Client: The target is an Amphi-Trp domain-containing protein from Thermodesulfobacteriota, possibly just one domain of it: MAFEEKFEFESLQDSQTIKDFLESLIQGIENKKIQLSTNGDEILLQPNNMLKFQVKARRKKDTSKLVLKISWKNSDKGDPLDKDPIVINT

The starting design is an 89-residue minibinder: SPLYIDVIARIKKDGRAFVTIDGVSQEADYDPDTEILTVEIDGEKYVINLSEATLIDAKGETYKAEEFKELTINANISIPYARFRKVSQ

This is the structural model for those sequences.
Amino acid sequence: MAFEEKFEFESLQDSQTIKDFLESLIQGIENKKIQLSTNGDEILLQPNNMLKFQVKARRKKDTSKLVLKISWKNSDKGDPLDKDPIVINT
Amino acid sequence: SPLYIDVIARIKKDGRAFVTIDGVSQEADYDPDTEILTVEIDGEKYVINLSEATLIDAKGETYKAEEFKELTINANISIPYARFRKVSQ
Repeated sequence: MAFEEKFEFESLQDSQTIKDFLESLIQGIENKKIQLSTNGDEILLQPNNMLKFQVKARRKKDTSKLVLKISWKNSDKGDPLDKDPIVINT
Repeated sequence: SPLYIDVIARIKKDGRAFVTIDGVSQEADYDPDTEILTVEIDGEKYVINLSEATLIDAKGETYKAEEFKELTINANISIPYARFRKVSQ
């Protein structure tokens, strides 16, 4: 069975709140660390150097939607310590 | 006093907090130990207890959250949302 960890959140928000959230998200992407938590649930995401970025927008008569999707391939080993072997040609 | 009050808040790592009610946003006093926000919007004081999910308006009416949600990212900002319903007297 494949490992899966899910995190979902939905709420009404104003534009200033979304702005402040996105500013923190920008920092998380730059620092390769995004930790989200809600009501005792949490998830840790570690963006890789290469990110797939998708933008989808839809405008209907009464409603409009903007969806931003960011995805990446996780590190194979999941071990941050021994990623760089010391083997050097002298 | 209205039957429902919707509250959106922003609580930042540096201790600054903001509350929005009816699209009007004001800086709030936030006590992180009690999780109480105090804010004045259009001359009316609101006391919001996030830990108990309650709100008291300027007239002393008590509200209890019918819906309460909170999202935090990187311990940098928390964005609670609540729909408060007036408690029947």

Where do they meet?

Consultant: All structures and binding changes here are computed predictions, not experimental observations. Binder Thr72 and Asn74 pair backbone to backbone with target Ser37 and Gln35, along a strand edge. Binder Leu71, Ile73 and Ile79 cover a hydrophobic patch formed by target Phe7, Phe9, Phe21, Leu25 and Leu36. Binder Arg10 and Lys12 form salt bridges with Asp20 on the target's helix. This design is our first baseline, the best so far, against which a mutant is judged.

Client: Real talk, is T20I+N74E+Y81L bad news for binding?

Consultant: Yes, predicted binding suffers badly, and no reliable complex emerges. In the baseline, binder Thr20 hydrogen-bonds to target Asp14, and binder Asn74 to the backbone of target Lys33 and Gln35. Isoleucine lacks the hydroxyl and glutamate the amide donor, so either loss could matter, as could shrinking binder Tyr81 beside target Leu12.

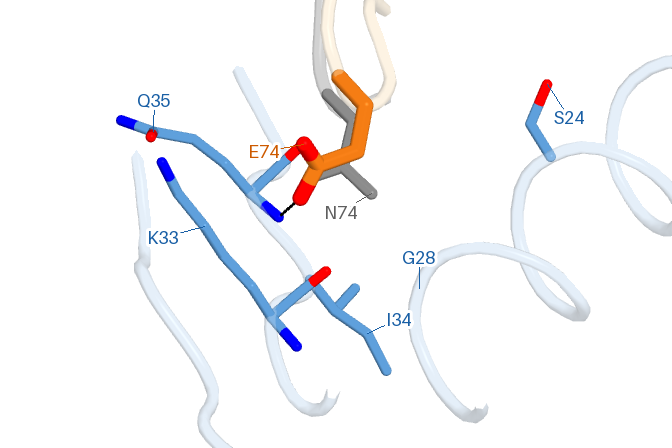
N74E near target Lys33, Ile34 and Gln35, with the old side chain gray, the new one orange and target residues blue. In every panel, a dashed line is a polar contact in that particular model; the text counts only contacts that most of the models share.

Client: Is it true that K69R+E70A+L71S would leave binding unaffected?

Consultant: No, predicted binding would drop sharply, with no dependable pose. Binder Leu71 normally nestles among target Phe7, Phe9, Phe21 and Leu36. A small, polar serine probably leaves that patch unfilled, though the neighboring mutations may contribute.

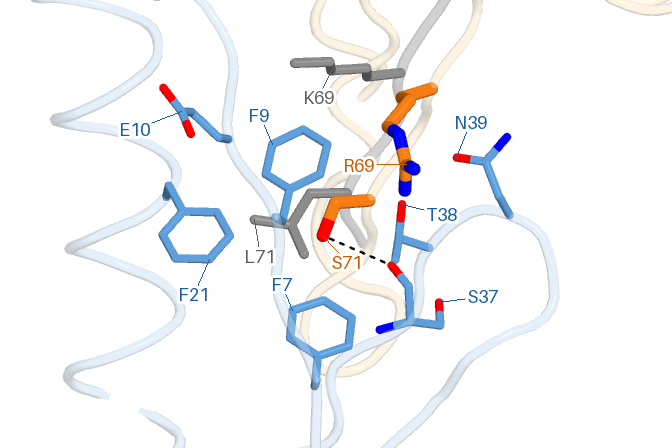
L71S and K69R near target Phe7, Phe9, Glu10 and Phe21.

Client: Does V47I+I73L reduce affinity?

Consultant: No, predicted affinity increases, and this becomes the baseline. Binder Leu73 keeps isoleucine's contacts with target Phe21, Ser24, Leu25 and Leu36 and also reaches Ile34. Branching farther from the backbone may fit this patch better. Binder residue 47 has no lasting target contact, but an indirect contribution remains possible.

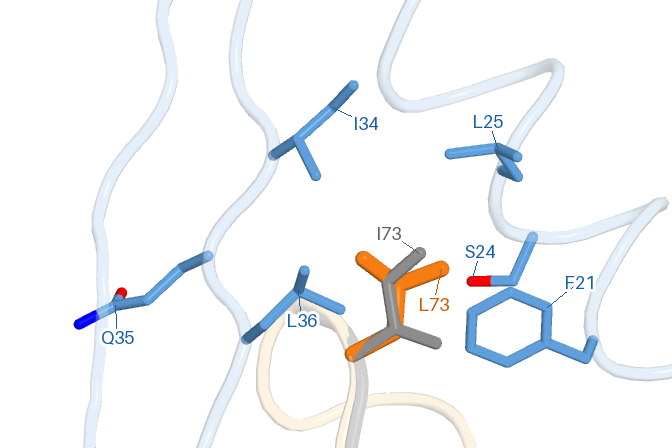
I73L near target Phe21, Leu25, Ile34 and Leu36.

Client: True or false: R10H+I79Y would outperform the baseline.

Consultant: False, it is predicted to underperform badly, without a trustworthy pose. Histidine is shorter than arginine and mostly neutral, a poor substitute for binder Arg10's salt bridge to target Asp20. Tyrosine may also crowd the space binder Ile79 fills against target Thr17 and Phe21.

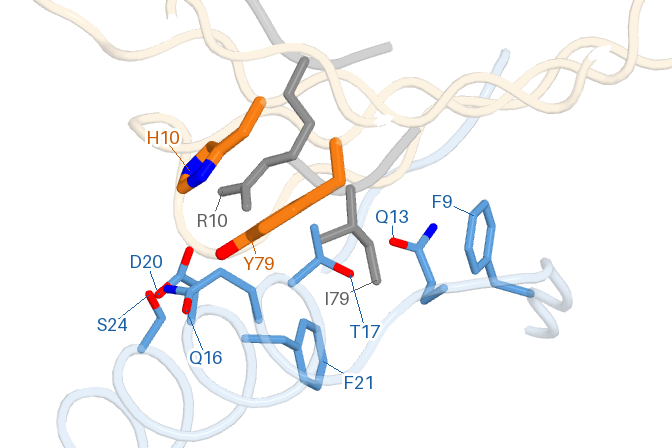
I79Y and R10H near target Thr17, Asp20 and Phe21.

Client: Is the interaction likely to be reinforced by F68S+N74S?

Consultant: No, it is likely much undermined, and the prediction finds no convincing complex. Serine may be too short to reproduce binder Asn74's bonds to the target backbone. Binder Phe68 bonds to target Asn39 through its backbone, so losing its ring might act through the binder's own structure.

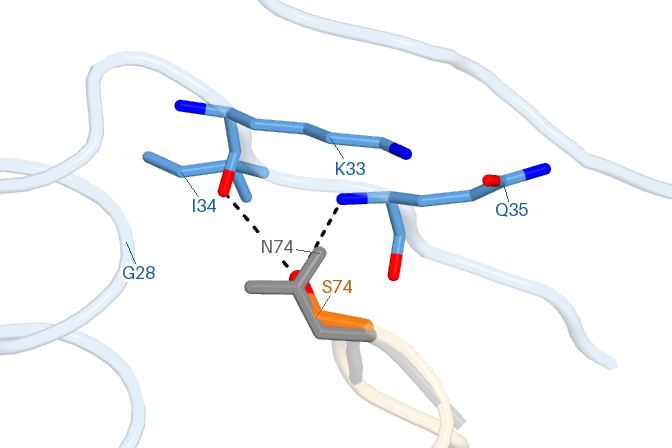
N74S near target Lys33, Ile34 and Gln35.

Client: Is L71M+L73I worse at binding than the baseline?

Consultant: Yes, it is predicted to be worse. Binder Met71 retains the target's phenylalanines but loses Leu36, while returning to binder Ile73 gives up target Ile34. Both remain hydrophobic, which suggests that shape matters here too.

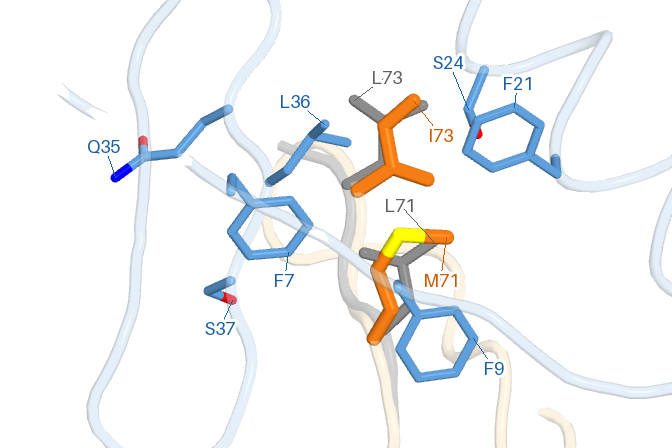
L73I and L71M near target Phe7, Phe9, Phe21 and Leu36.

Client: Is A53L+T72D+A75G bad news for binding?

Consultant: Yes, predicted binding suffers. Binder Asp72 preserves the backbone pairing with target Ser37, and binder positions 53 and 75 make no persistent target contact. Small gains and losses elsewhere don't explain the result. Glycine might loosen the loop beside binder Asn74, but that is conjecture.

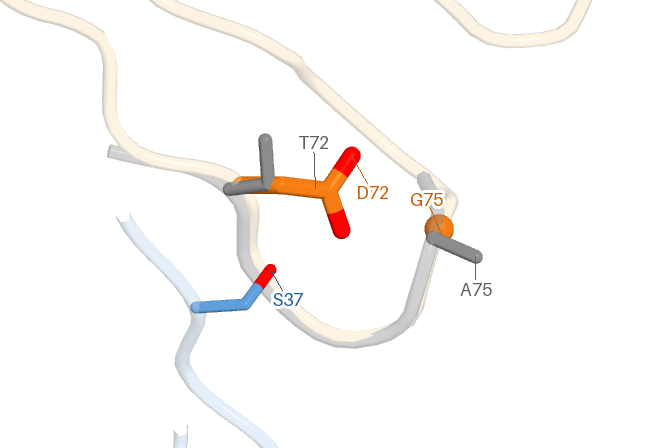
T72D and A75G, with target Ser37.

Client: Is it true that R10N+E70N would leave binding unaffected?

Consultant: No, binding is expected to drop. Binder Asn10 offers target Asp20 a neutral hydrogen bond in place of a salt bridge, and stops hydrogen-bonding to target Thr17. Binder Lys12 picks up a salt bridge to Asp20, apparently without compensating. Binder Asn70 keeps the backbone bond to target Thr38.

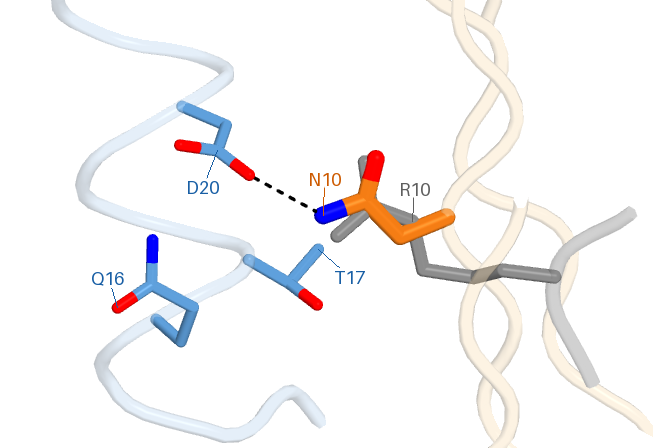
R10N near target Gln16, Thr17 and Asp20.

Client: Does F68V+L71F+L73M reduce affinity?

Consultant: Yes, predicted affinity falls steeply, and no pose is reliable. Both binder leucines on the hydrophobic patch change at once. A rigid ring at 71 may crowd the target's phenylalanines, although the other mutations could share the blame.

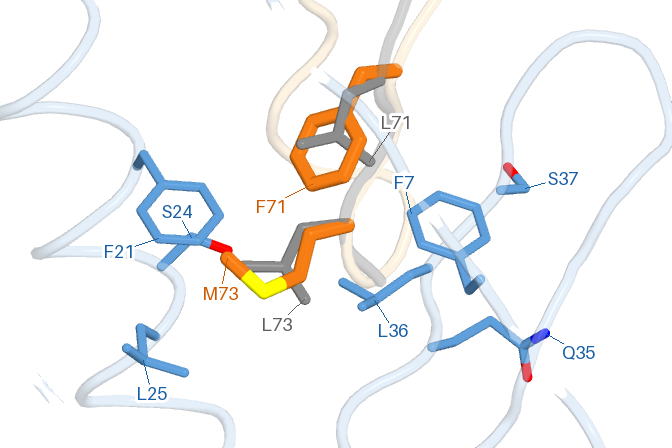
L73M and L71F near target Phe7, Phe21, Leu25 and Leu36.

Client: True or false: E70H+Y81F would outperform the baseline.

Consultant: False, it would underperform in the predictions. Binder His70 adds contacts with target Thr38 and Asn39, and binder Phe81 still rests on target Ser11 and Leu12. Binder Phe68 loses its backbone bond to Asn39, but the contacts give no clear explanation.

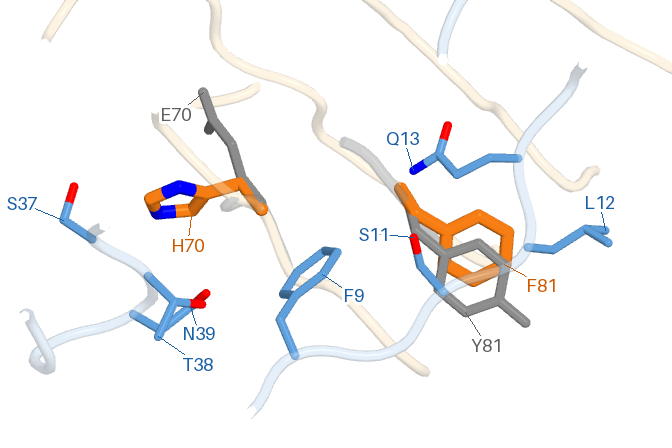
E70H and Y81F near target Ser11, Leu12, Thr38 and Asn39.

Client: Is the interaction likely to be reinforced by A53L+T72D+P80F?

Consultant: Yes, it is predicted to be strongly reinforced. This is the new baseline, which also retains V47I+I73L. Binder Asp72 and Phe80 keep the existing backbone bonds to target Ser37 and Gln13, while Leu53 stays off the interface. Binder Ile8 gains target Asp14, and binder Arg10 lies against target Gln16 and Asp20 again.

Those shifts hardly explain so large a gain. A53L+T72D lost ground alongside A75G, which hints that P80F matters, perhaps because removing proline lets its strand settle. No mutant tests it alone, however.

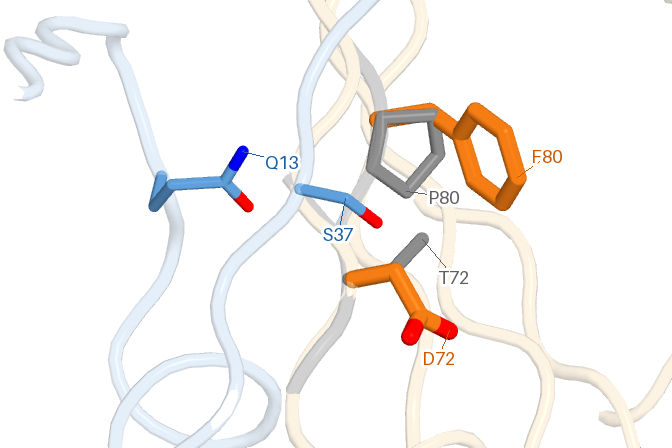
T72D and P80F, with target Ser37 and Gln13.

Client: Is E70K+L73V worse at binding than this baseline?

Consultant: Yes, far worse by prediction. The shorter binder Val73 no longer reaches target Leu25, and binder Leu71 and Ile79 lose target Leu36 and Phe21, respectively. The patch seems underfilled. Binder Lys70 keeps its backbone bond, though the charge reversal may also cost something.

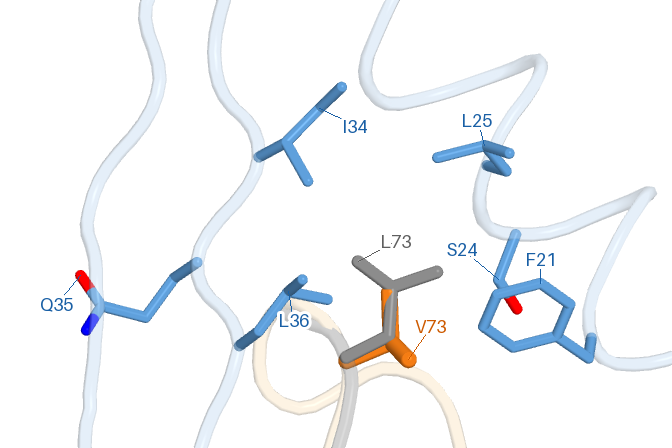
L73V near target Phe21, Leu25 and Leu36.

Client: And is S25N+D72Y+I77L bad news?

Consultant: Yes, modelled binding suffers. Binder Asn25 touches target Gln16 without serine's hydrogen bond. Binder Tyr72 and Leu77 preserve their predecessors' contacts, but binder Asn76 and Phe80 lose bonds to target Ser24 and Gln13. The cost may be spread across several small losses.

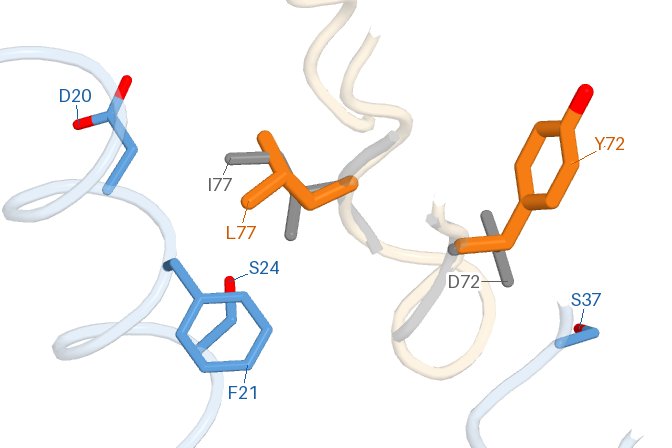
I77L and D72Y near target Asp20, Phe21 and Ser37.

Client: Is it true that L73F+I77Q would leave binding unaffected?

Consultant: No, computed binding would drop heavily. Binder Gln77 trades isoleucine's packing on target Asp20 and Phe21 for a hydrogen bond to Ser24. Binder Phe73 adds target Ile34, yet binder Asn74 loses its bond to target Lys33. The ring may be too bulky, and glutamine too polar beside Phe21.

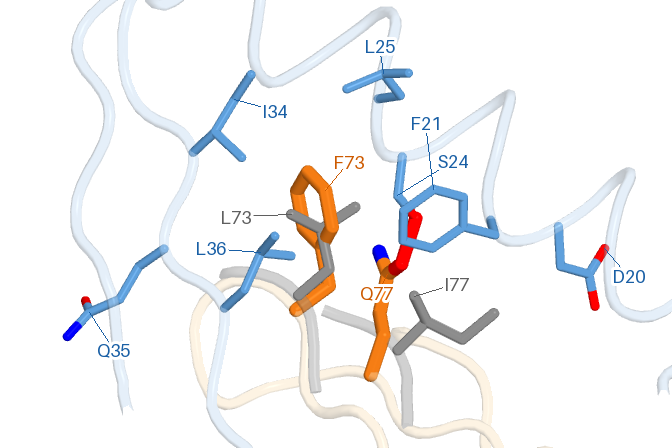
L73F and I77Q near target Asp20, Phe21, Ser24 and Ile34.

Client: Does R10T+L73V reduce affinity?

Consultant: Yes, expected affinity decreases greatly. Binder Thr10 merely touches target Asp20, giving up the salt bridge and the hydrogen bond to Thr17. Binder Val73 again misses target Leu25. Both side chains appear too short for their partners.

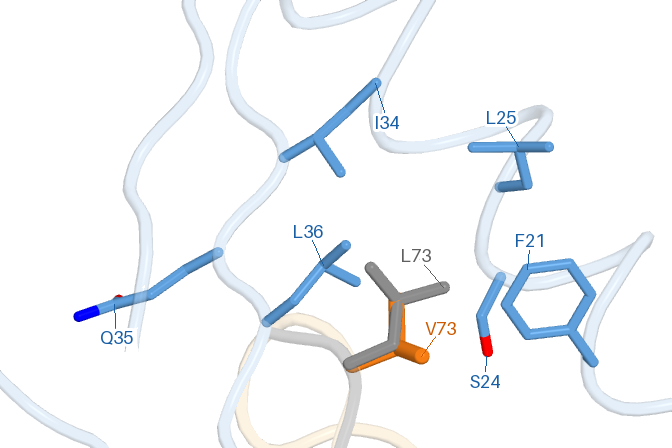
L73V near target Phe21, Ser24, Leu25 and Leu36.

Client: True or false: K12R+N74I+N76D would outperform the baseline.

Consultant: False, it is predicted to underperform. Binder Arg12 loses lysine's salt bridge to target Asp20, and binder Asp76 loses the bond to target Gln27. Binder Ile74 keeps the backbone pairing and adds packing along the target strand, but cannot make asparagine's side-chain bonds. The extra packing apparently fails to repay the polar losses.

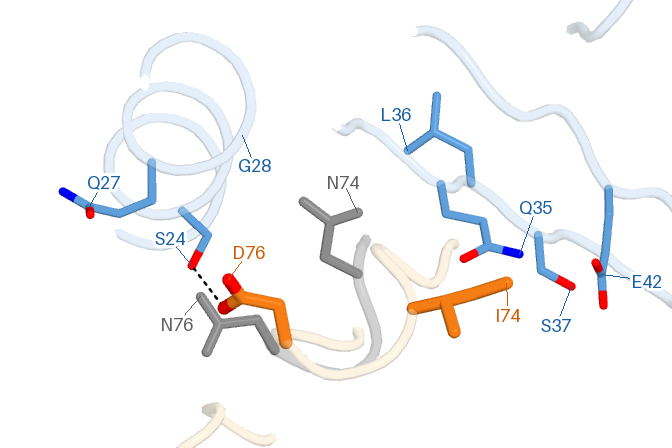
N74I and N76D near target Ser24, Gln27, Gln35 and Leu36.

Client: Is the interaction likely to be reinforced by S25E+I77P+F80H?

Consultant: No, it is likely severely undermined, with no credible predicted complex. Proline lacks a backbone amide hydrogen and could distort the strand holding binder Ile77 against target Phe21. Binder Ser25's bond to target Gln16 is also at risk, and F80H's share is unknown.

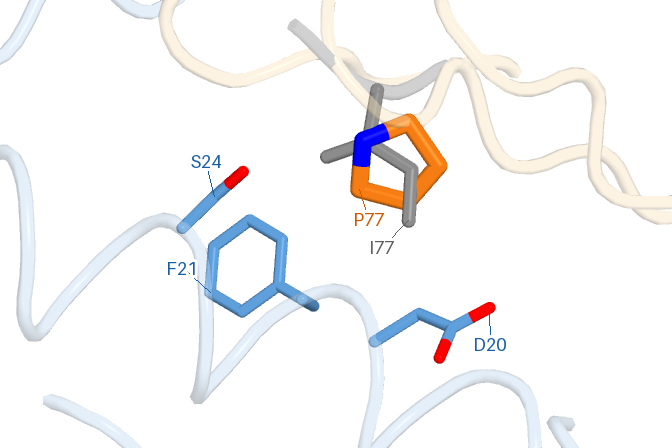
I77P near target Asp20, Phe21 and Ser24.

Client: Is I8M+L71F+F80V worse at binding than the baseline?

Consultant: Yes, much worse in the predictions, which yield no dependable pose. That matches the earlier L71F mutant and supports crowding as an explanation. Still, binder Ile8, which lies on target Leu12, Gln13 and Asp14, changes too, as does Phe80.

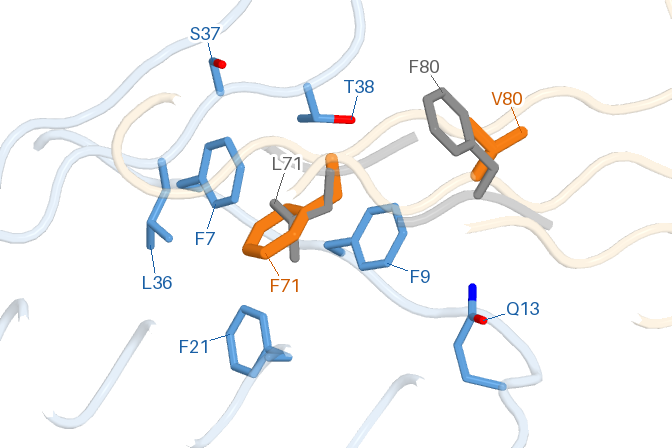
L71F and F80V near target Phe7, Phe9, Gln13 and Phe21.

Client: Is K69P+D72N+Y81F bad news for binding?

Consultant: Yes, predicted binding suffers. Binder Lys69 lay along target Phe9 and Ser11 and bonded to Glu10's backbone, whereas proline only grazes Phe9 and Asn39. That seems the likeliest cause, since binder Asn72 and Phe81 retain their contacts.

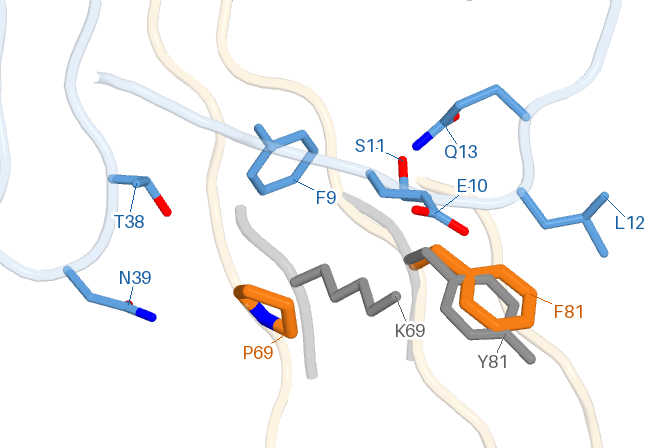
K69P and Y81F near target Phe9, Glu10, Ser11 and Leu12.

Client: Which design comes out best overall?

Consultant: The one carrying V47I+A53L+T72D+I73L+P80F, with a confidently modelled interface and far better predicted binding than the start: SPLYIDVIARIKKDGRAFVTIDGVSQEADYDPDTEILTVEIDGEKYIINLSELTLIDAKGETYKAEEFKELDLNANISIFYARFRKVSQ

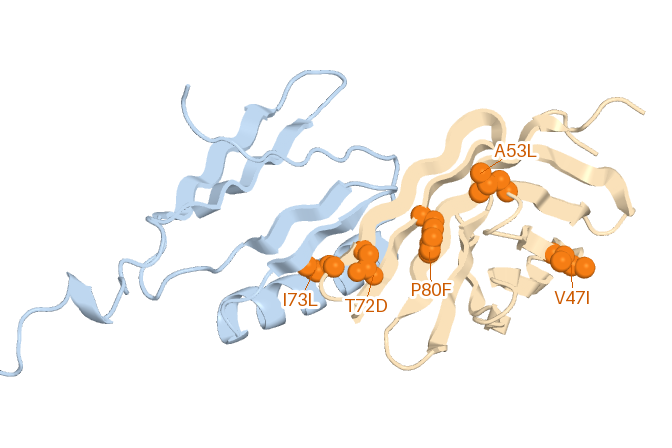
The final complex, with the target pale blue, the binder pale orange and side chains that differ from the start as orange spheres.

Client: So what does this target want from a binder?

Consultant: The predictions favor well-fitted aliphatic side chains over the patch around target Phe21: leucines at binder 71 and 73, and isoleucines at 77 and 79. They also favor backbone bonds from binder 70, 72 and 74 to the target strand, with Asn74 supplying side-chain bonds too. The pairing at 72 survives several different side chains, and the best design has aspartate there, with phenylalanine at 80.

Around the patch, the preferred partners are binder Arg10 and Lys12 for target Asp20, binder Lys69 for target Glu10's backbone, and binder Asn76 for target Ser24 and Gln27.

Avoid shrinking the two leucines or making them aromatic, shortening Arg10, replacing Asn74, or putting proline at 69 or 77. Because every mutant combines mutations, these are patterns in the predictions rather than isolated effects.